The target is a STAS domain protein from Amycolatopsis: MTTIVFDTLTCTWTTPEEQTALLRLDGDLDHSCSAEFAELIATRLAATPGLRTLRLDCGALGRCDTSGLSALLMTRRHTEAAGVVLRLDNRGAALERLLGVTGTRYYLTGEAAADRERRDT

The starting design is an antibody Fv: VH: QVQLVQSGAEVKKPGSSVKVSCKASGYDFDLDSIHWVRQAPGQGLEWMGVIAIGDGLTDYNQRFKGRVTITADESTSTAYMELSSLRSEDTAVYYCARADFELLYLEYWGQGTLVTVSS VL: DIVMTQTPLSLSVTPGQPASISCRSSRSVLDEYGFQILHWYLQKPGQSPQLLIYKVSNRAIGVPDRFSGSGSGTDFTLKISRVEAEDVGVYYCSQRYLLKSTFGQGTKLEIK

Binder residues carry VH or VL and are numbered sequentially along each chain; all others belong to the target. Every structure and outcome here is computed rather than measured, with effects drawn from comparing predicted interfaces.

At the start, VH Phe101 and VH Leu104 cover the stretch from Gly100 to Gly103, and VL Arg96 hydrogen-bonds to the Val101 backbone. VL Leu98, VL Leu99, VL Tyr33 and VL Phe35 lie against a helical surface that includes Thr66, Leu69, Leu73, Thr102 and Tyr107. VH Asp30, VH Asp32 and VH Asp55 form salt bridges with Arg118, Arg119 and Arg97, respectively. This design is our first baseline.

What impact does VH p.Phe101Asn + VH p.Tyr105Ser + VL p.Arg96Lys have?

Result: Predicted binding strength increases, and this mutant becomes the baseline. The pose shifts, and in CDR-H3 the smaller, polar VH Asn101 meets Gly100 and Val101, where phenylalanine met Gly100 and Arg116. VL Lys96 in CDR-L3 preserves the hydrogen bond to the Val101 backbone, while VH position 105 makes no lasting contact before or after. Asparagine may fit this stretch more easily, but the three mutations share the credit.

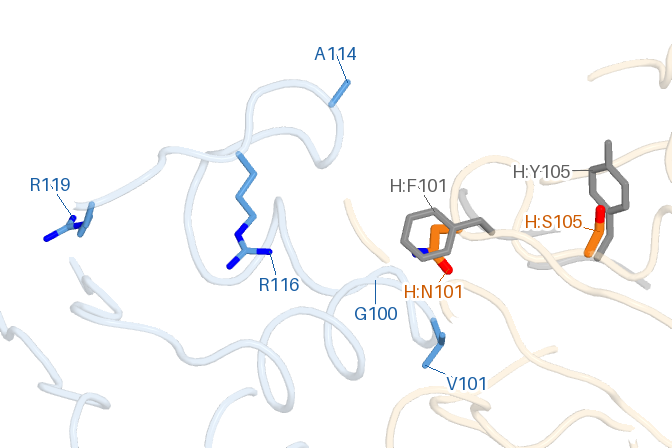
VH p.Phe101Asn + VH p.Tyr105Ser near Gly100, Val101 and Arg116, with old side chains gray, new ones orange and target residues blue. In every panel, a dashed line is a polar contact in that particular model; the description keeps to bonds found in a majority of the models.

How would VH p.Leu104Phe + VL p.Ile37Gln + VL p.Leu98Ile change engagement with the target?

Result: Predicted engagement weakens sharply, so the baseline stays. VH Phe104 spreads from Gly103 across Gly100 to Thr102, VL Ile98 adds Ser70 and Leu73, and VL Gln37 in CDR-L1 loses a faint touch on Thr102. As the pose moves, VH Asn101 loses its packing and the VL Lys96 bond switches from Val101 to Thr102. The added contacts may come at the cost of better ones.

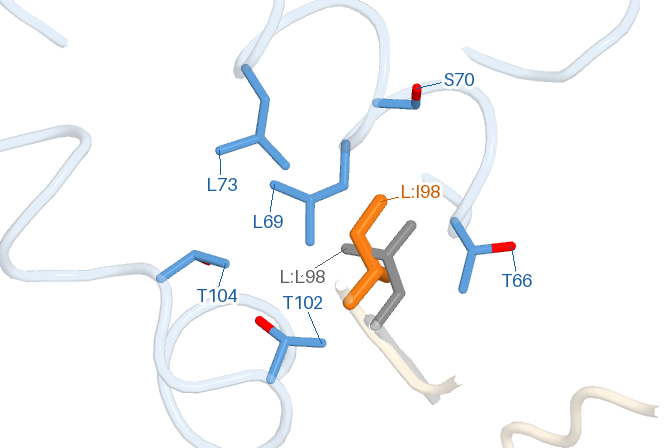
VL p.Leu98Ile beside Thr66, Leu69, Ser70 and Leu73.

What does VH p.Leu57Phe + VH p.Leu104Ser do to recognition?

Result: Recognition suffers badly in the model, and we keep the baseline. In a shifted pose, VH Phe57 in CDR-H2 leaves Asp65 for Leu98 and Val101, while VH Ser104 lets go of Gly103. A small polar side chain probably cannot replace leucine's cover there, though the new ring could also be responsible.

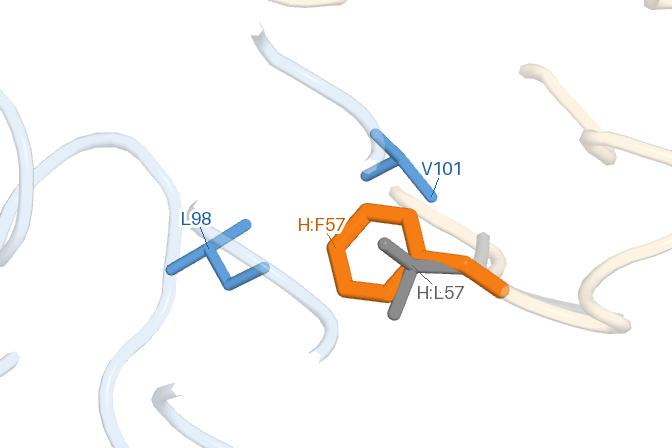
VH p.Leu57Phe near Leu98 and Val101, with the old binder laid onto the new pose.

What would you expect from VH p.Gly54Ala + VH p.Ala99Gln?

Result: Expect stronger binding, and this pair joins the baseline. The pose adjusts, and the methyl of VH Ala54 in CDR-H2 rests on Arg97, which glycine only grazed. VH Gln99 in CDR-H3 reaches the Val101 backbone with a hydrogen bond that alanine's side chain cannot make. Both plausibly help, though neither is tested alone.

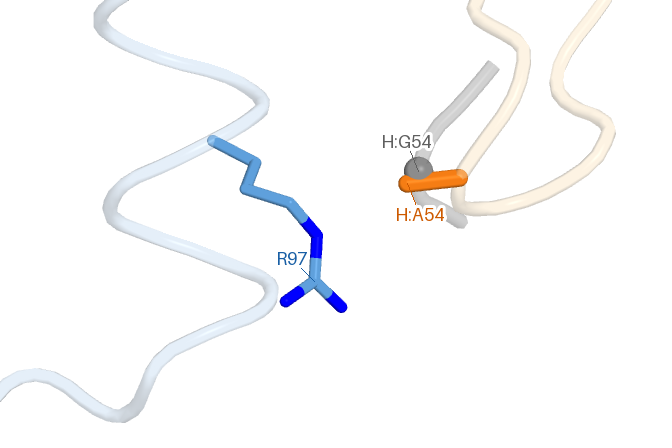
VH p.Gly54Ala beside Arg97.

How would VH p.Asp55Thr + VL p.Leu98His change the interaction?

Result: It would weaken it greatly, by prediction, and the baseline stands. The model cannot place this mutant reliably, so its contacts are unknown. Threonine removes the charge that paired with Arg97, and histidine brings a polar ring where leucine lay against Leu69. Either could be costly.

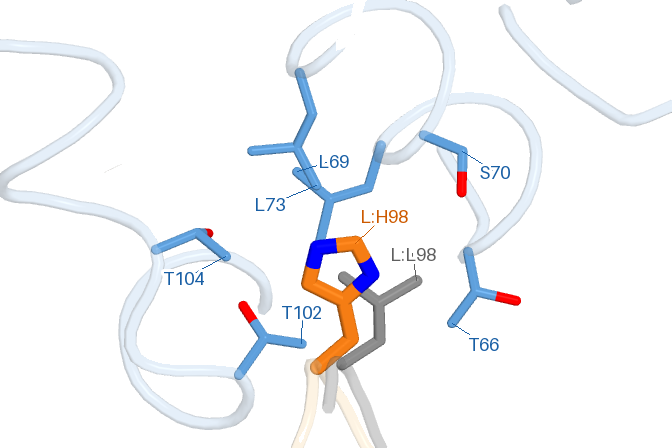
VL p.Leu98His near Thr66, Leu69 and Leu73, with the mutant laid onto the earlier design's pose.

What is the impact of VH p.Leu104Phe + VL p.Glu32Gly + VL p.Tyr33Arg?

Result: Predicted binding strength decreases, so none is kept. In CDR-L1, VL Gly32 gives up a salt bridge to Arg77, while VL Arg33 makes one to Glu80 and leans on Tyr107. VH Phe104 adds Val101, but the pose shifts and VL Lys96 stops packing against Thr102. Phenylalanine may again be too bulky, although the charge changes cloud that inference.

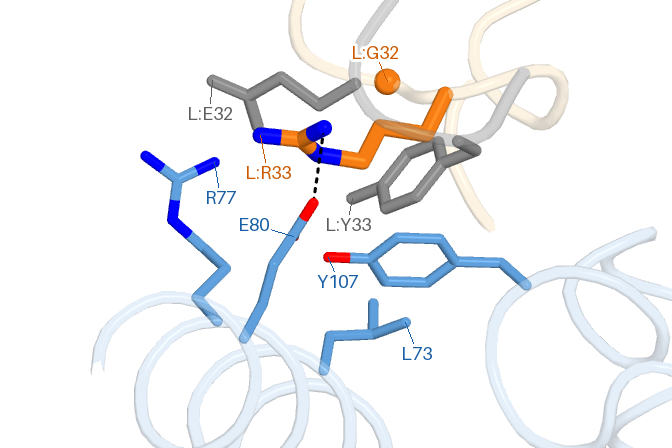
VL p.Tyr33Arg + VL p.Glu32Gly with Leu73, Arg77, Glu80 and Tyr107.

How would VH p.Asp55Tyr + VL p.Tyr54Phe alter engagement?

Result: Computed engagement falls steeply, and the baseline remains. VH Tyr55 still lies against Arg97 in the altered pose, but a neutral ring cannot form the salt bridge. VL position 54, in the framework, has no stable contact in either form, making the lost charge pair the likelier cause.

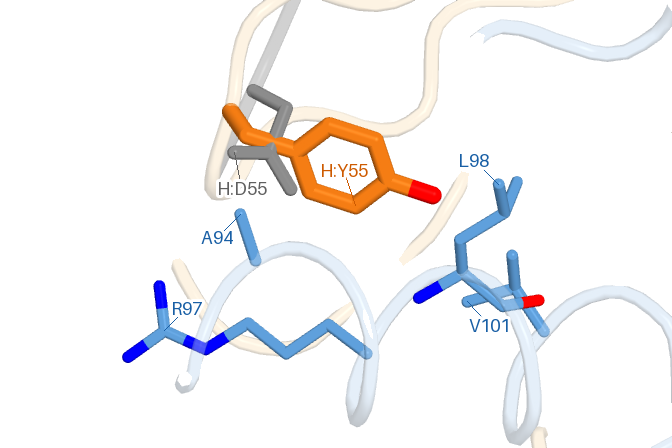
VH p.Asp55Tyr among Ala94, Arg97, Leu98 and Val101.

How does VL p.Ile37Val + VL p.Lys96Val + VL p.Tyr97Trp affect recognition?

Result: Predicted recognition suffers, and we set the mutant aside. The pose moves, and none of the new residues holds a contact. Isoleucine and tyrosine had only brushed Thr102 and Leu73, whereas lysine bonded to the Val101 backbone and packed against Thr102. Valine is short and has no side-chain donor, so that loss probably matters most.

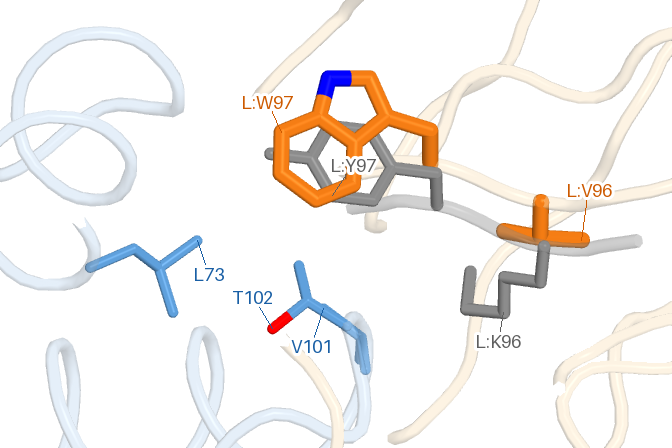
VL p.Lys96Val + VL p.Tyr97Trp near Leu73, Val101 and Thr102.

What would you expect if we applied VL p.Val29Leu + VL p.Glu32Arg + VL p.Leu98Val?

Result: Expect much weaker binding; the baseline is unchanged. No trustworthy pose emerges, so we can reason only from the old contacts. VL Val29 in CDR-L1 had none, but arginine at VL position 32 could repel Arg77, and the shorter VL Val98 may fall short of Leu69.

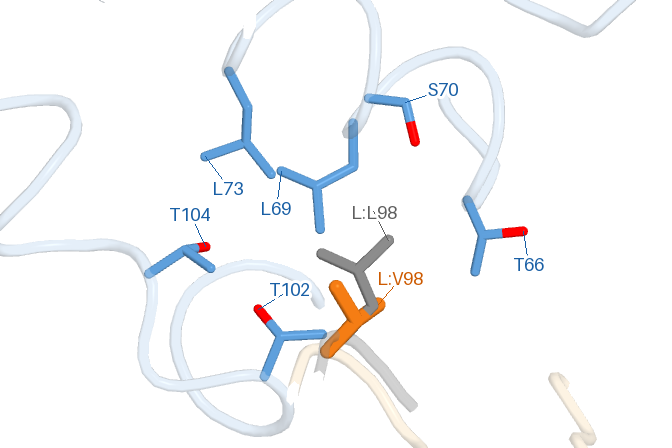
VL p.Leu98Val with Thr66, Leu69, Leu73 and Thr102.

How would VH p.Asp59Ser + VL p.Tyr54Asn change the interaction?

Result: It likely wouldn't, according to the model, and the baseline stays. VH Asp59 in CDR-H2 only skims Thr66, and serine loses that touch. VL position 54 again holds no contact, so there seems little to lose at either site.

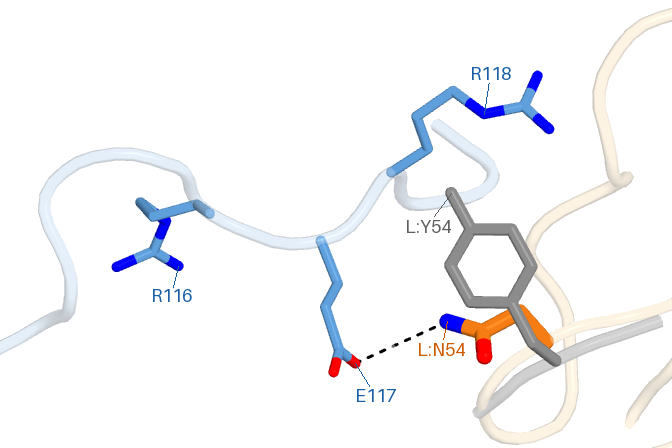
VL p.Tyr54Asn with Arg116, Glu117 and Arg118.

What impact does VH p.Asp55Glu + VL p.Leu99Ile have?

Result: Predicted binding strength drops, and neither mutation is retained. VH Glu55 keeps the negative charge, yet packs against Arg97 and Val101 without the salt bridge, suggesting that length matters too. VL Ile99 in CDR-L3 keeps Thr66 but loses Val101 and Thr102, perhaps because it branches closer to the backbone than leucine does.

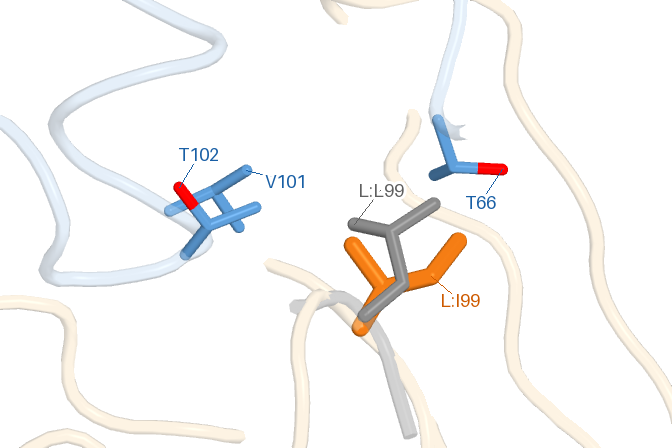
VL p.Leu99Ile beside Thr66, Val101 and Thr102.

How would VH p.Ala54Leu + VH p.Leu104Gly change engagement?

Result: Modelled engagement weakens greatly, so we stay with the baseline. VH Leu54 contacts Arg97 as alanine did, but VH Gly104 has no side chain to cover Gly103. The pose shifts, and VL Lys96 loses its packing on Thr102. An empty space at VH position 104 is a plausible cause, as is crowding by the new leucine.

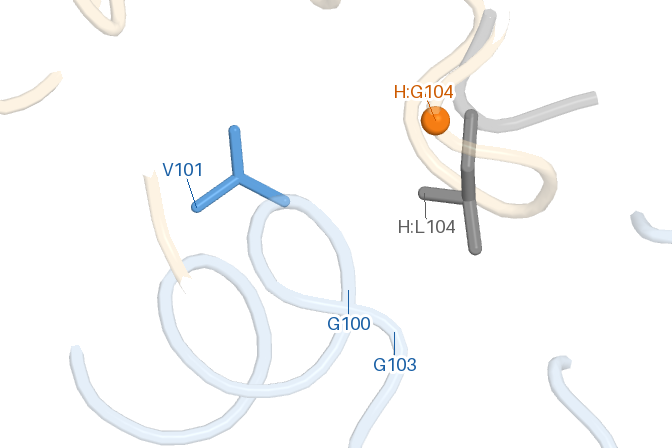
VH p.Leu104Gly near Gly100, Val101 and Gly103.

What is the effect of VL p.Tyr33Phe + VL p.Tyr54Phe on recognition?

Result: Predicted recognition looks essentially the same, and the pair is not adopted. VL Phe33 packs against Leu73, Met74 and Tyr107 and makes a backbone hydrogen bond with Tyr107, which tyrosine hardly touched. VL Phe35 gains contacts too, but the salt bridge from VL Glu32 to Arg77 disappears, so gains and losses may cancel. VL Phe54, still out of contact, appears harmless, which points back to VH p.Asp55Tyr in the earlier pairing.

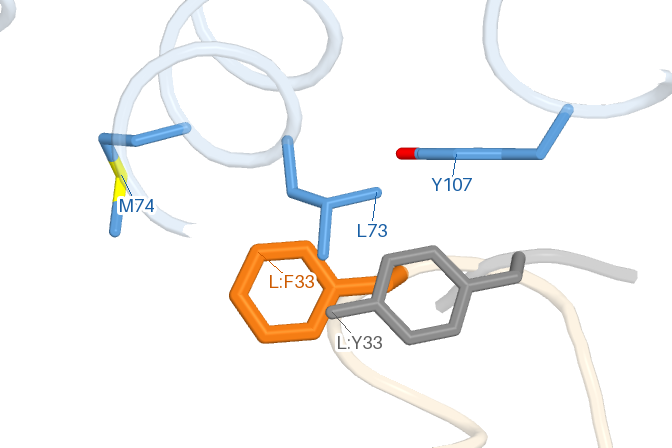
VL p.Tyr33Phe near Leu73, Met74 and Tyr107, with the old binder laid onto the new pose.

What would you expect from VH p.Ala52Ile + VH p.Glu102Arg?

Result: Expect stronger binding, and this mutant becomes the baseline. Where alanine grazed Val101, VH Ile52 in CDR-H2 packs against Arg97, Leu98 and Val101. The pose shifts, bringing VH Asp55 onto Ala94 and breaking the VL Glu32 salt bridge. VH Arg102 in CDR-H3 trades glutamate's faint touch on Arg116 for a place near the like-charged Arg118, which does not explain a gain. Hydrophobic filling by isoleucine is the likelier reason, though it is not isolated.

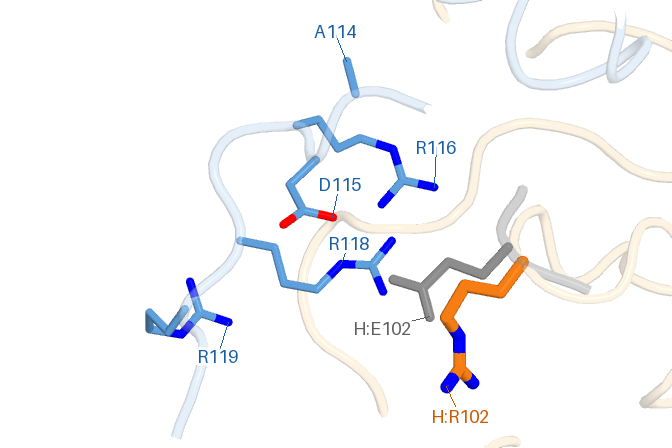
VH p.Glu102Arg near Asp115, Arg116, Arg118 and Arg119.

How would VH p.Asp32Ser + VH p.Ile53Val change the interaction?

Result: The model sees little change, so the baseline holds. VH Ser32 in CDR-H1 loses aspartate's packing against Val101, and VH position 53 in CDR-H2 stays out of contact. VL Tyr33 gains a hydrogen bond to the Thr102 backbone, which may compensate.

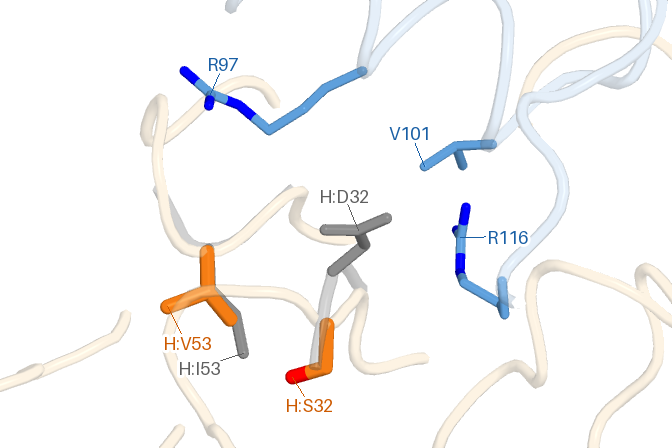
VH p.Asp32Ser + VH p.Ile53Val with Arg97, Val101 and Arg116.

What is the impact of VH p.Asp30Tyr + VH p.Leu31Gln?

Result: Predicted binding strength is about the same, and neither is carried forward. Both original CDR-H1 residues only brush Arg116. VH Tyr30 makes no lasting contact, and VH Gln31 hydrogen-bonds to Arg97, perhaps gaining little because water competes for such bonds.

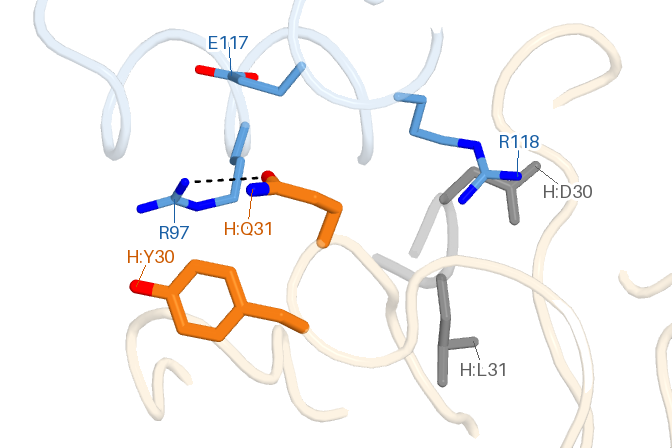
VH p.Leu31Gln + VH p.Asp30Tyr near Arg97, Glu117 and Arg118, with the old binder laid onto the new pose.

The best design overall carries VH p.Ala52Ile + VH p.Gly54Ala + VH p.Ala99Gln + VH p.Phe101Asn + VH p.Glu102Arg + VH p.Tyr105Ser + VL p.Arg96Lys. It ranks far above the start, with a confidently predicted interface.

Its sequence is: VH: QVQLVQSGAEVKKPGSSVKVSCKASGYDFDLDSIHWVRQAPGQGLEWMGVIIIADGLTDYNQRFKGRVTITADESTSTAYMELSSLRSEDTAVYYCARQDNRLLSLEYWGQGTLVTVSS VL: DIVMTQTPLSLSVTPGQPASISCRSSRSVLDEYGFQILHWYLQKPGQSPQLLIYKVSNRAIGVPDRFSGSGSGTDFTLKISRVEAEDVGVYYCSQKYLLKSTFGQGTKLEIK

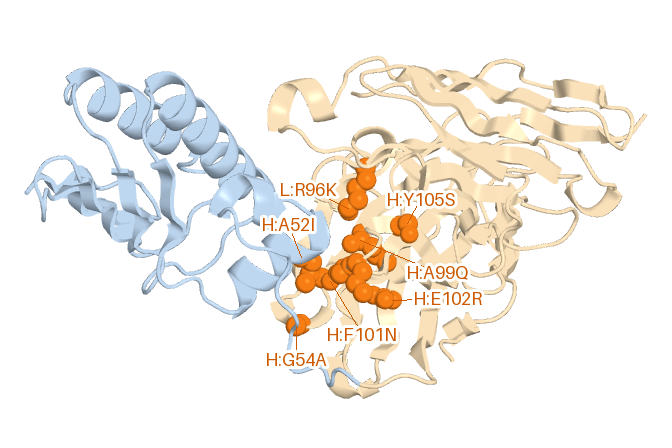
The whole final complex, with the target pale blue, the binder pale orange and side chains that differ from the start as orange spheres.

So what does this target want? The predictions favor an interface centred on Arg97 and the stretch from Val101 to Gly103. The Val101 backbone takes hydrogen bonds from long donors, VH Gln99 and VL Lys96, with the compact VH Asn101 alongside. Arg97 pairs with the short acid VH Asp55, flanked by a small VH Ala54 and a hydrophobic VH Ile52 that also covers Leu98 and Val101. Leucine is favored at VH position 104 over Gly103 and at VL positions 98 and 99 around Thr102, with aromatic VL residues 33 and 35 facing Leu73 and Tyr107.

The predictions argue against replacing VH Asp55, even with glutamate, removing the donor at VL position 96, or resizing or rebranching those leucines, although each such change was tested alongside others. VL position 54 and VH positions 30 to 32 appear more tolerant, and extra contacts seem to offer little when they displace the central ones.